Client: A methionine on my target, a 4Fe-4S binding protein from Slackia, meets side chains from both halves of my antibody Fv.

The target sequence is: MKTRRYAINAAACRGCGACAKACPRKAIKIDMGNAQINYDLCDTCGSCAAACKLRAISLKHGIWLN

The starting Fv is: VH: EVQLVQSGAEVKKPGSSVKVSCKASGGSFRYIPISWVRQAPGQGLEWMGGILPVLGATNYAQKFQGRVTITADESTSTAYMELSSLRSEDTAVYYCARRRSERNYSIIWGQGTLVTVSS VL: NFMLTQPHSVSESPGKTVTISCTRSSGDIEDYFVYWYQQRPGSAPTTVIYRDNERPSGVPDRFSGSIDSSSNSASLTISGLKTEDEADYYCQSSGDGSFSRVFGGGTKLTVL

How do they fit together?

Consultant: That is target Met32, surrounded by heavy Ile107 and light Tyr35, Gln92 and Arg101. Light CDR1 lies along the neighbouring target strand, Lys29 to Asp31, and reaches the helical Ala20 and Lys21. Numbering is sequential along each chain. All structures and binding changes here are computed predictions, not laboratory measurements.

Client: Is binding lower or higher after light D28G?

Consultant: Far lower, by prediction. Light Asp28, in CDR1, forms a salt bridge with target Lys21, and the mutant has no reliable bound arrangement. Glycine removes the charge and may also loosen the loop. The starting design remains the parent, meaning the best so far, on which each mutant is built.

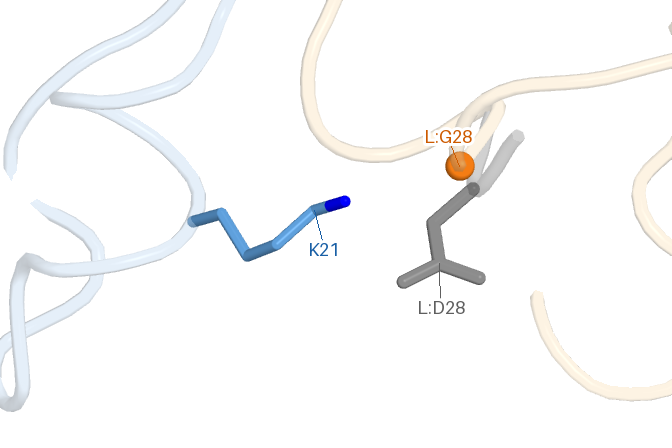
Light D28G is shown with the old side chain in gray, the new residue in orange and target Lys21 in blue. The close-ups each come from a single predicted structure, whose polar contacts are dashed; the text follows the consensus of the predictions, so the two can differ.

Client: Should I prioritize light S94G with light G95A?

Consultant: No, predicted binding falls steeply. In the parent's CDR3, light Ser94 rests against target Ile30 and light Gly95 grazes target Gly15. The mutant cannot be placed with confidence. Lost packing or crowding could be responsible, but the mutations cannot be judged separately.

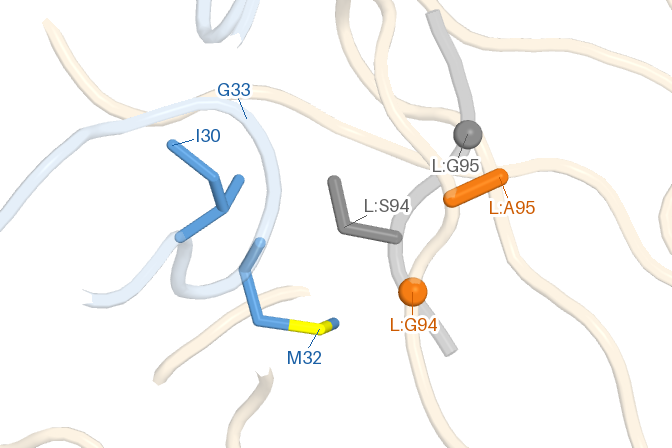
Light S94G and G95A are shown with target Ile30, Met32 and Gly33.

Client: Can heavy Y105F with light Y35L out-bind the parent?

Consultant: No, it is predicted to fall far short, with no dependable pose. Heavy Tyr105 packs against and hydrogen-bonds to target Gln36. Light Tyr35 does likewise with target Asp31 and also touches Met32. Both hydroxyls and one ring disappear together, so any of those losses might matter.

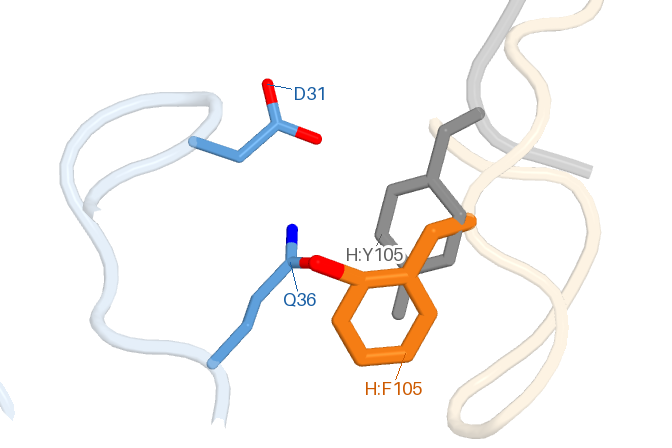
Heavy Y105F is shown with target Asp31 and Gln36.

Client: Does light F33E bind more tightly than the parent?

Consultant: No, much less tightly in the prediction. Light Phe33 lies across target Lys29 and Asp31 while its backbone hydrogen-bonds to that of target Ile30. The mutant's placement is uncertain. Glutamate probably suffers from giving up the flat ring and bringing negative charge beside target Asp31.

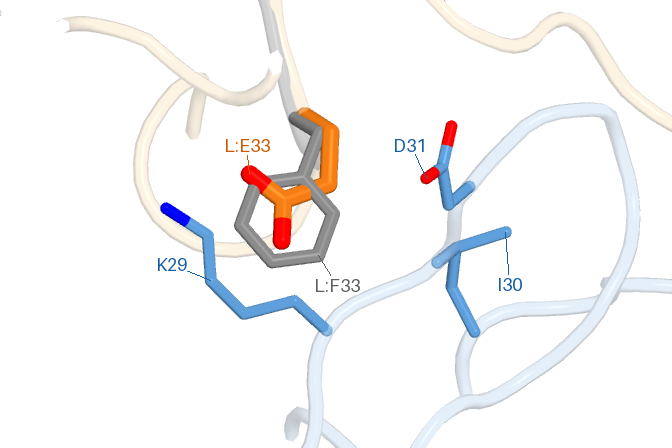
Light F33E is shown with target Lys29, Ile30 and Asp31.

Client: Does light F33W weaken the interaction?

Consultant: No, the modelled interaction is essentially unaffected, and the parent stays. Tryptophan keeps the same packing and backbone bond, suggesting that another aromatic face serves here. Among other shifts, target Met32 exchanges contacts with heavy Ile107 and light Tyr35 for ones with heavy Pro33 and light Ser94.

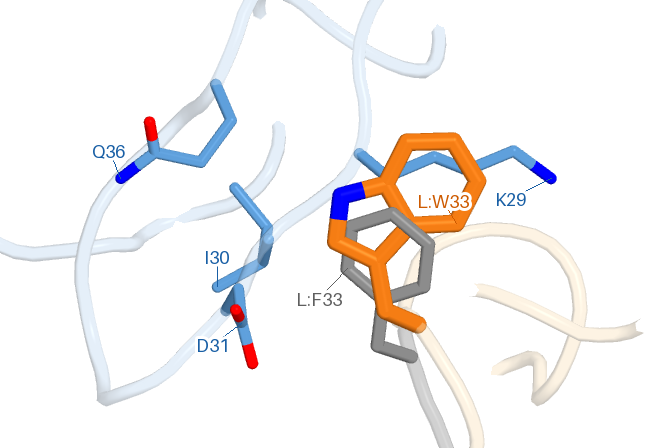
Light F33W is shown with target Lys29, Ile30, Asp31 and Gln36.

Client: Is binding lower or higher after light D31Y?

Consultant: Predicted binding is higher, so this becomes the parent. Light Asp31 touches target Ala20 and forms a salt bridge with Lys21. Tyrosine packs against both and keeps the backbone bond to target Ile30. The bridges from light Asp28 to target Lys21 and light Glu30 to target Lys26 also vanish. A ring against alanine and lysine's hydrocarbon stem apparently outweighs those charge pairs.

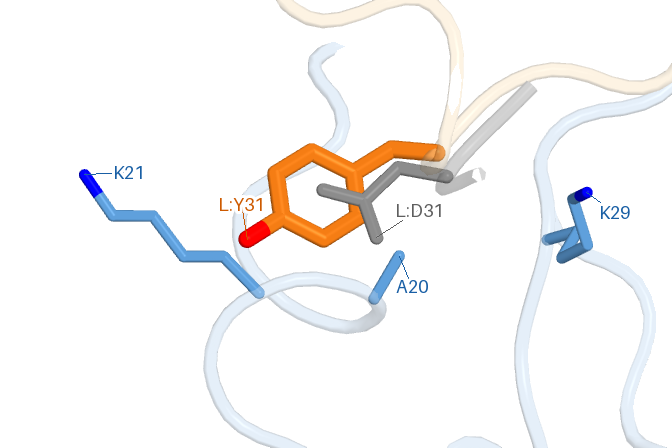
Light D31Y is shown with target Ala20, Lys21 and Lys29.

Client: Should light S100T be a priority?

Consultant: No, computed binding falls. Either residue only brushes target Met32 and Gly33, which explains little. Elsewhere, light Arg51 loses the salt bridge it makes with target Asp31 in this parent, and light Ser94 leaves target Ile30. The branched side chain may disturb CDR3 indirectly.

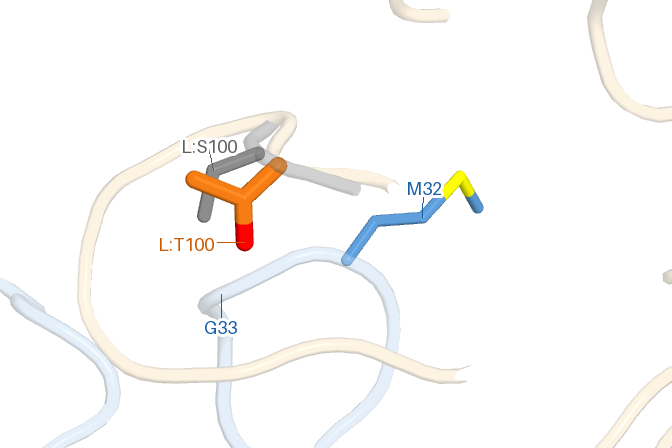
Light S100T is shown with target Met32 and Gly33.

Client: Can light Y32W out-bind the parent?

Consultant: No, it is expected to fall short. Light Tyr32 sits against target Ile30 and hydrogen-bonds to the backbone of target Cys16. Tryptophan keeps only the packing, and light Ser94 loses touch with Ile30, although the heavy chain gains contacts with target Ala11 and Asp31. The larger ring may fit this spot poorly.

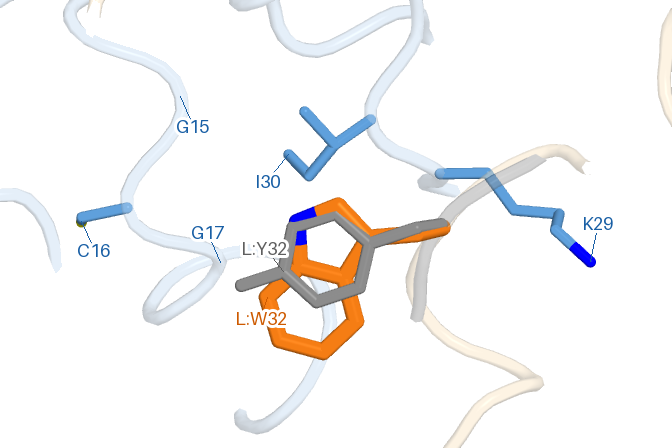
Light Y32W is shown with target Gly15, Cys16, Gly17, Lys29 and Ile30.

Client: Does light F33Y bind more tightly?

Consultant: No, about as tightly by prediction, so phenylalanine stays. Tyrosine covers target Lys29 and Asp31 in the same way and retains the backbone bond to Ile30, while heavy Tyr105 stops packing against target Gln36. The hydroxyl seems to add nothing useful.

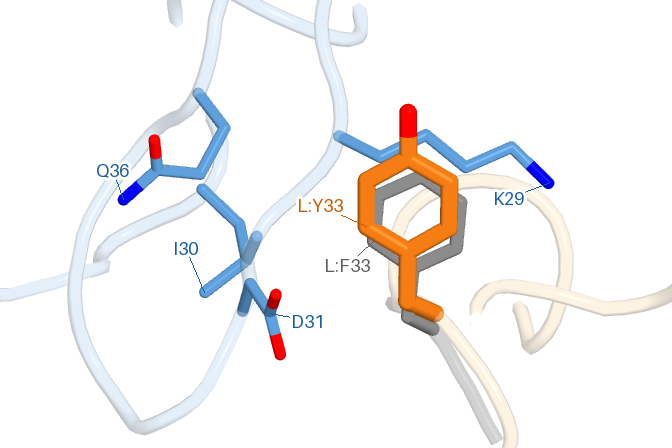
Light F33Y is shown with target Lys29, Ile30, Asp31 and Gln36.

Client: Does light F33D with light G97W weaken the interaction?

Consultant: Yes, the prediction is far weaker, with no trustworthy pose. An acid again replaces the ring beside target Asp31. Light Gly97 makes a backbone-to-backbone hydrogen bond with target Arg14, which bulky tryptophan might disrupt. Either mutation could account for the drop.

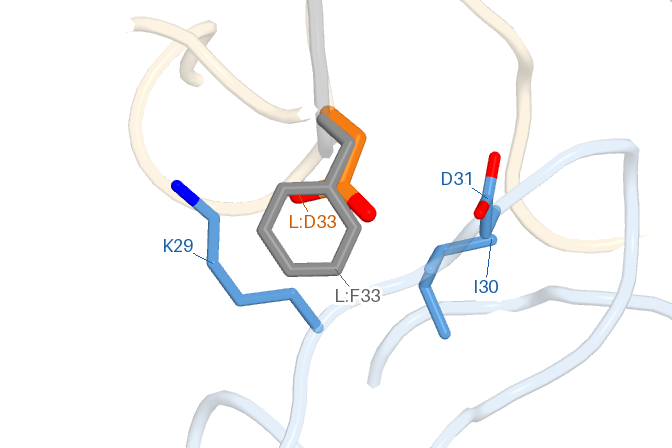
Light F33D is laid onto the parent's pose, with target Lys29, Ile30 and Asp31.

Client: Is binding lower or higher after light Y31N?

Consultant: Lower, as modelled. Asparagine preserves the contact with target Ala20 and the backbone bond to Ile30, but gives up tyrosine's packing against Lys21. Light Glu30 regains its bridge to target Lys26 without making up the difference, which supports the value of covering the helix.

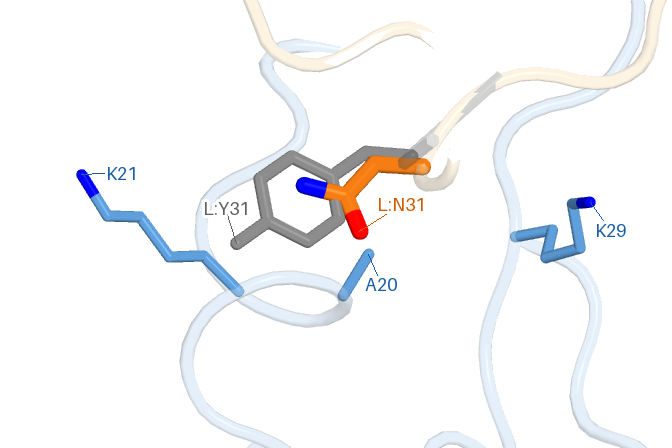
Light Y31N is shown with target Ala20, Lys21 and Lys29.

Client: Should I prioritize light S98E?

Consultant: No, expected binding falls. Light Ser98 hydrogen-bonds to target Arg14 and the backbone of Cys13. Glutamate makes neither bond and merely skims target Ala10, Ala11 and Met32 through Asn34, while heavy Ile107 loses Met32. A charge with no partner is plausibly costly here.

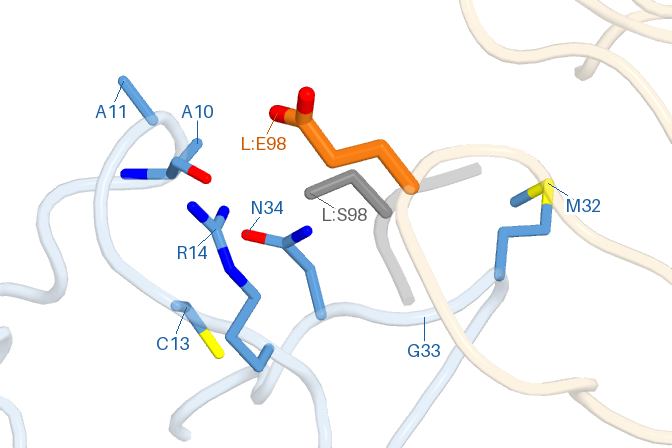
Light S98E is shown with target Ala10, Ala11, Cys13, Arg14 and Met32 through Asn34.

Client: Can light Y32F out-bind the parent?

Consultant: Yes, it is predicted to, and it becomes the parent, retaining light Tyr31. Phenylalanine still rests on target Ile30 but cannot bond to the Cys16 backbone. Packing is also lost between heavy Tyr105 and target Gln36, and between light Ser94 and target Ile30. The contacts do not explain the gain; perhaps burying the hydroxyl costs more than its bond returns.

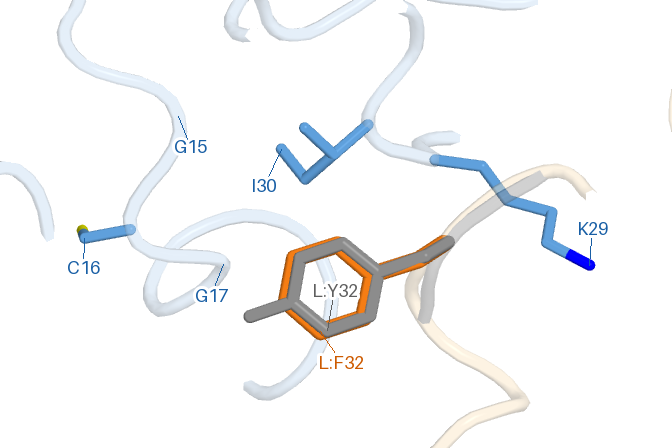
Light Y32F is shown with target Gly15, Cys16, Gly17, Lys29 and Ile30.

Client: Does light Y31D with light Q92M bind more tightly?

Consultant: No, computed binding is far weaker. Aspartate trades the ring's packing against target Lys21 for a salt bridge, and light Asp28 bridges to that lysine too. Light Met92 presses on target Met32, which glutamine only grazes in this parent, while light Ser94 loses its contact there. Removing the tyrosine probably hurts, given the earlier mutants, but methionine's share is unknown.

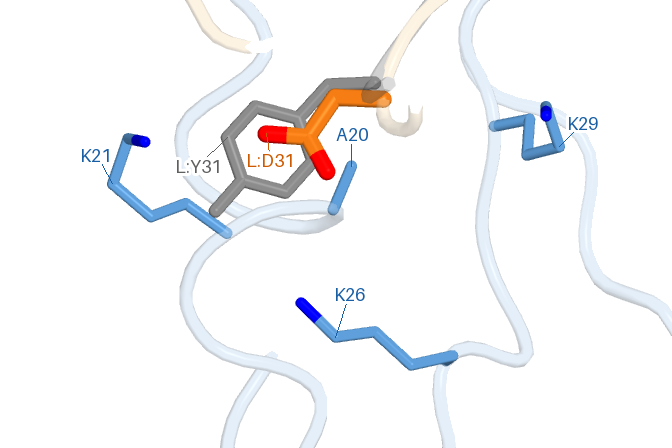
Light Y31D is shown with target Ala20, Lys21, Lys26 and Lys29.

Client: Does light Y31E with light R51S weaken the interaction?

Consultant: Yes, severely in the prediction, and no convincing complex emerges. The pair removes both the ring against target Ala20 and Lys21 and the CDR2 salt bridge from light Arg51 to target Asp31. Both losses are plausible causes, and neither is isolated.

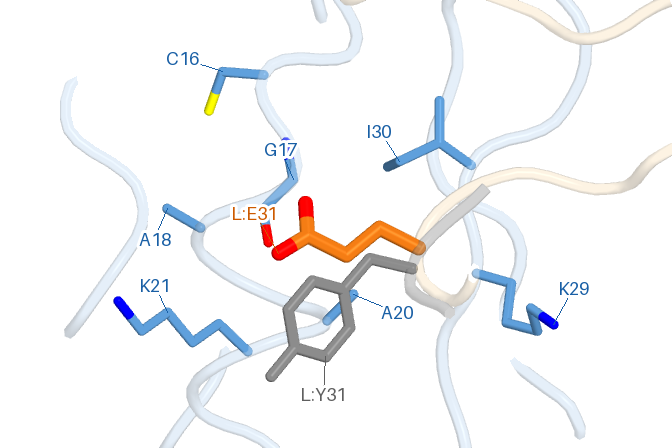
Light Y31E is laid onto the parent's pose, with target residues including Ala20, Lys21, Lys29 and Ile30.

Client: Is binding lower or higher after light R101K?

Consultant: Neither; predicted binding is essentially the same, so arginine stays. Both side chains lie against target Met32, presumably because each offers a long hydrocarbon stem.

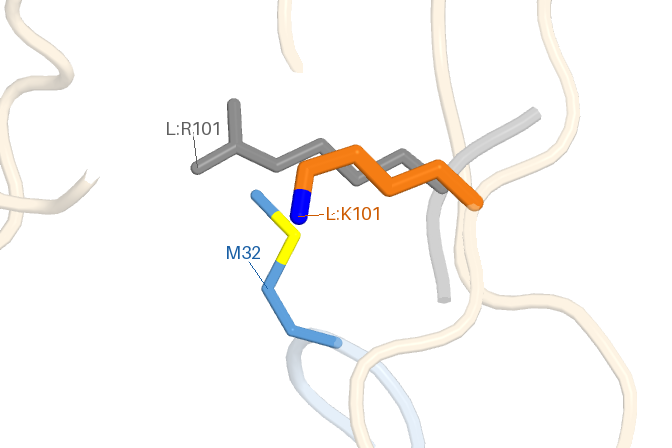
Light R101K is shown with target Met32.

Client: Should I prioritize heavy Y31N with light S98Q?

Consultant: Yes, modelled binding rises, and both mutations enter the parent. Heavy position 31 has no persistent target contact before or after. Light Ser98 hydrogen-bonds to target Asn34 in the outgoing parent, whereas glutamine bonds to the backbone of target Ala10. Unlike glutamate, its neutral amide can donate a hydrogen bond. That may help, but the gain belongs to the pair.

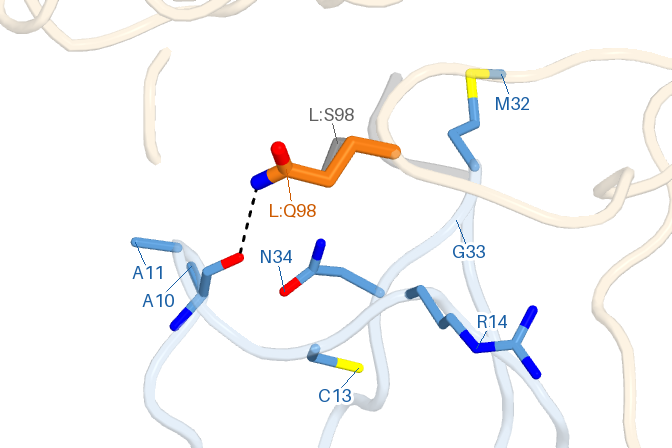
Light S98Q is shown with target Ala10, Ala11, Cys13, Arg14 and Met32 through Asn34.

Client: Can light E54K out-bind the parent?

Consultant: No, the prediction is a tie, and the parent stays. Neither residue at this CDR2 position makes lasting contact with the target, which probably explains why reversing the charge matters so little.

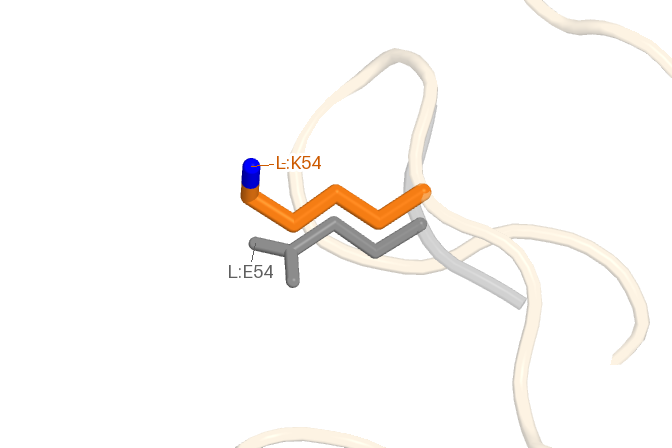
Light E54K is shown with no target residue near enough to draw.

Client: Which design is best overall?

Consultant: The one carrying light D31Y, Y32F and S98Q with heavy Y31N. Its predicted binding is far better than the start's, and its interface is modelled with confidence.

Its sequence is: VH: EVQLVQSGAEVKKPGSSVKVSCKASGGSFRNIPISWVRQAPGQGLEWMGGILPVLGATNYAQKFQGRVTITADESTSTAYMELSSLRSEDTAVYYCARRRSERNYSIIWGQGTLVTVSS VL: NFMLTQPHSVSESPGKTVTISCTRSSGDIEYFFVYWYQQRPGSAPTTVIYRDNERPSGVPDRFSGSIDSSSNSASLTISGLKTEDEADYYCQSSGDGQFSRVFGGGTKLTVL

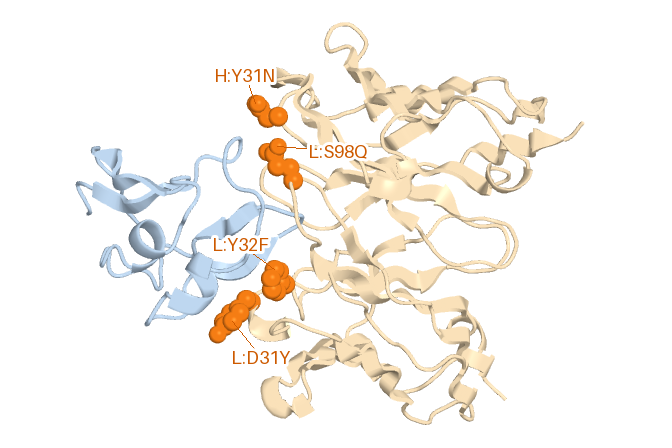
The whole final complex shows the target in pale blue and the binder in pale orange, with side chains that differ from the start as orange spheres.

Client: What does this target want from a binder?

Consultant: The predictions favor an interface carried mainly by the light chain, with three consecutive aromatic residues in CDR1. Tyrosine at light 31 covers target Ala20 and Lys21. Phenylalanine at light 32 suits target Ile30 better than tyrosine or tryptophan. Light 33 accepts any of those three rings over target Lys29 and Asp31. The backbones of light 31 and 33 both hydrogen-bond to target Ile30.

Around that core, the favored design pairs target Asp31 with light Tyr35 and Arg51, and target Lys29 with light Asp52. It surrounds target Met32 with heavy Ile107 and light Gln92, Ser94 and Arg101, where lysine serves equally. Light Gly97 and Phe99 add backbone bonds to target Arg14 and Met32, and light 98 appears to suit a neutral hydrogen-bond donor.

The predictions disfavor acids at light 31, 33 and 98, asparagine at light 31, glycine at light 28 and threonine at light 100. Light Tyr35, Arg51, Gln92, Ser94, Gly95 and Gly97 and heavy Tyr105 are prudent to keep, though they are changed only in pairs. Above all, target Lys21 and Lys29 are no reason to put acids at light 31 and 33, where predicted binding is better with rings laid against them.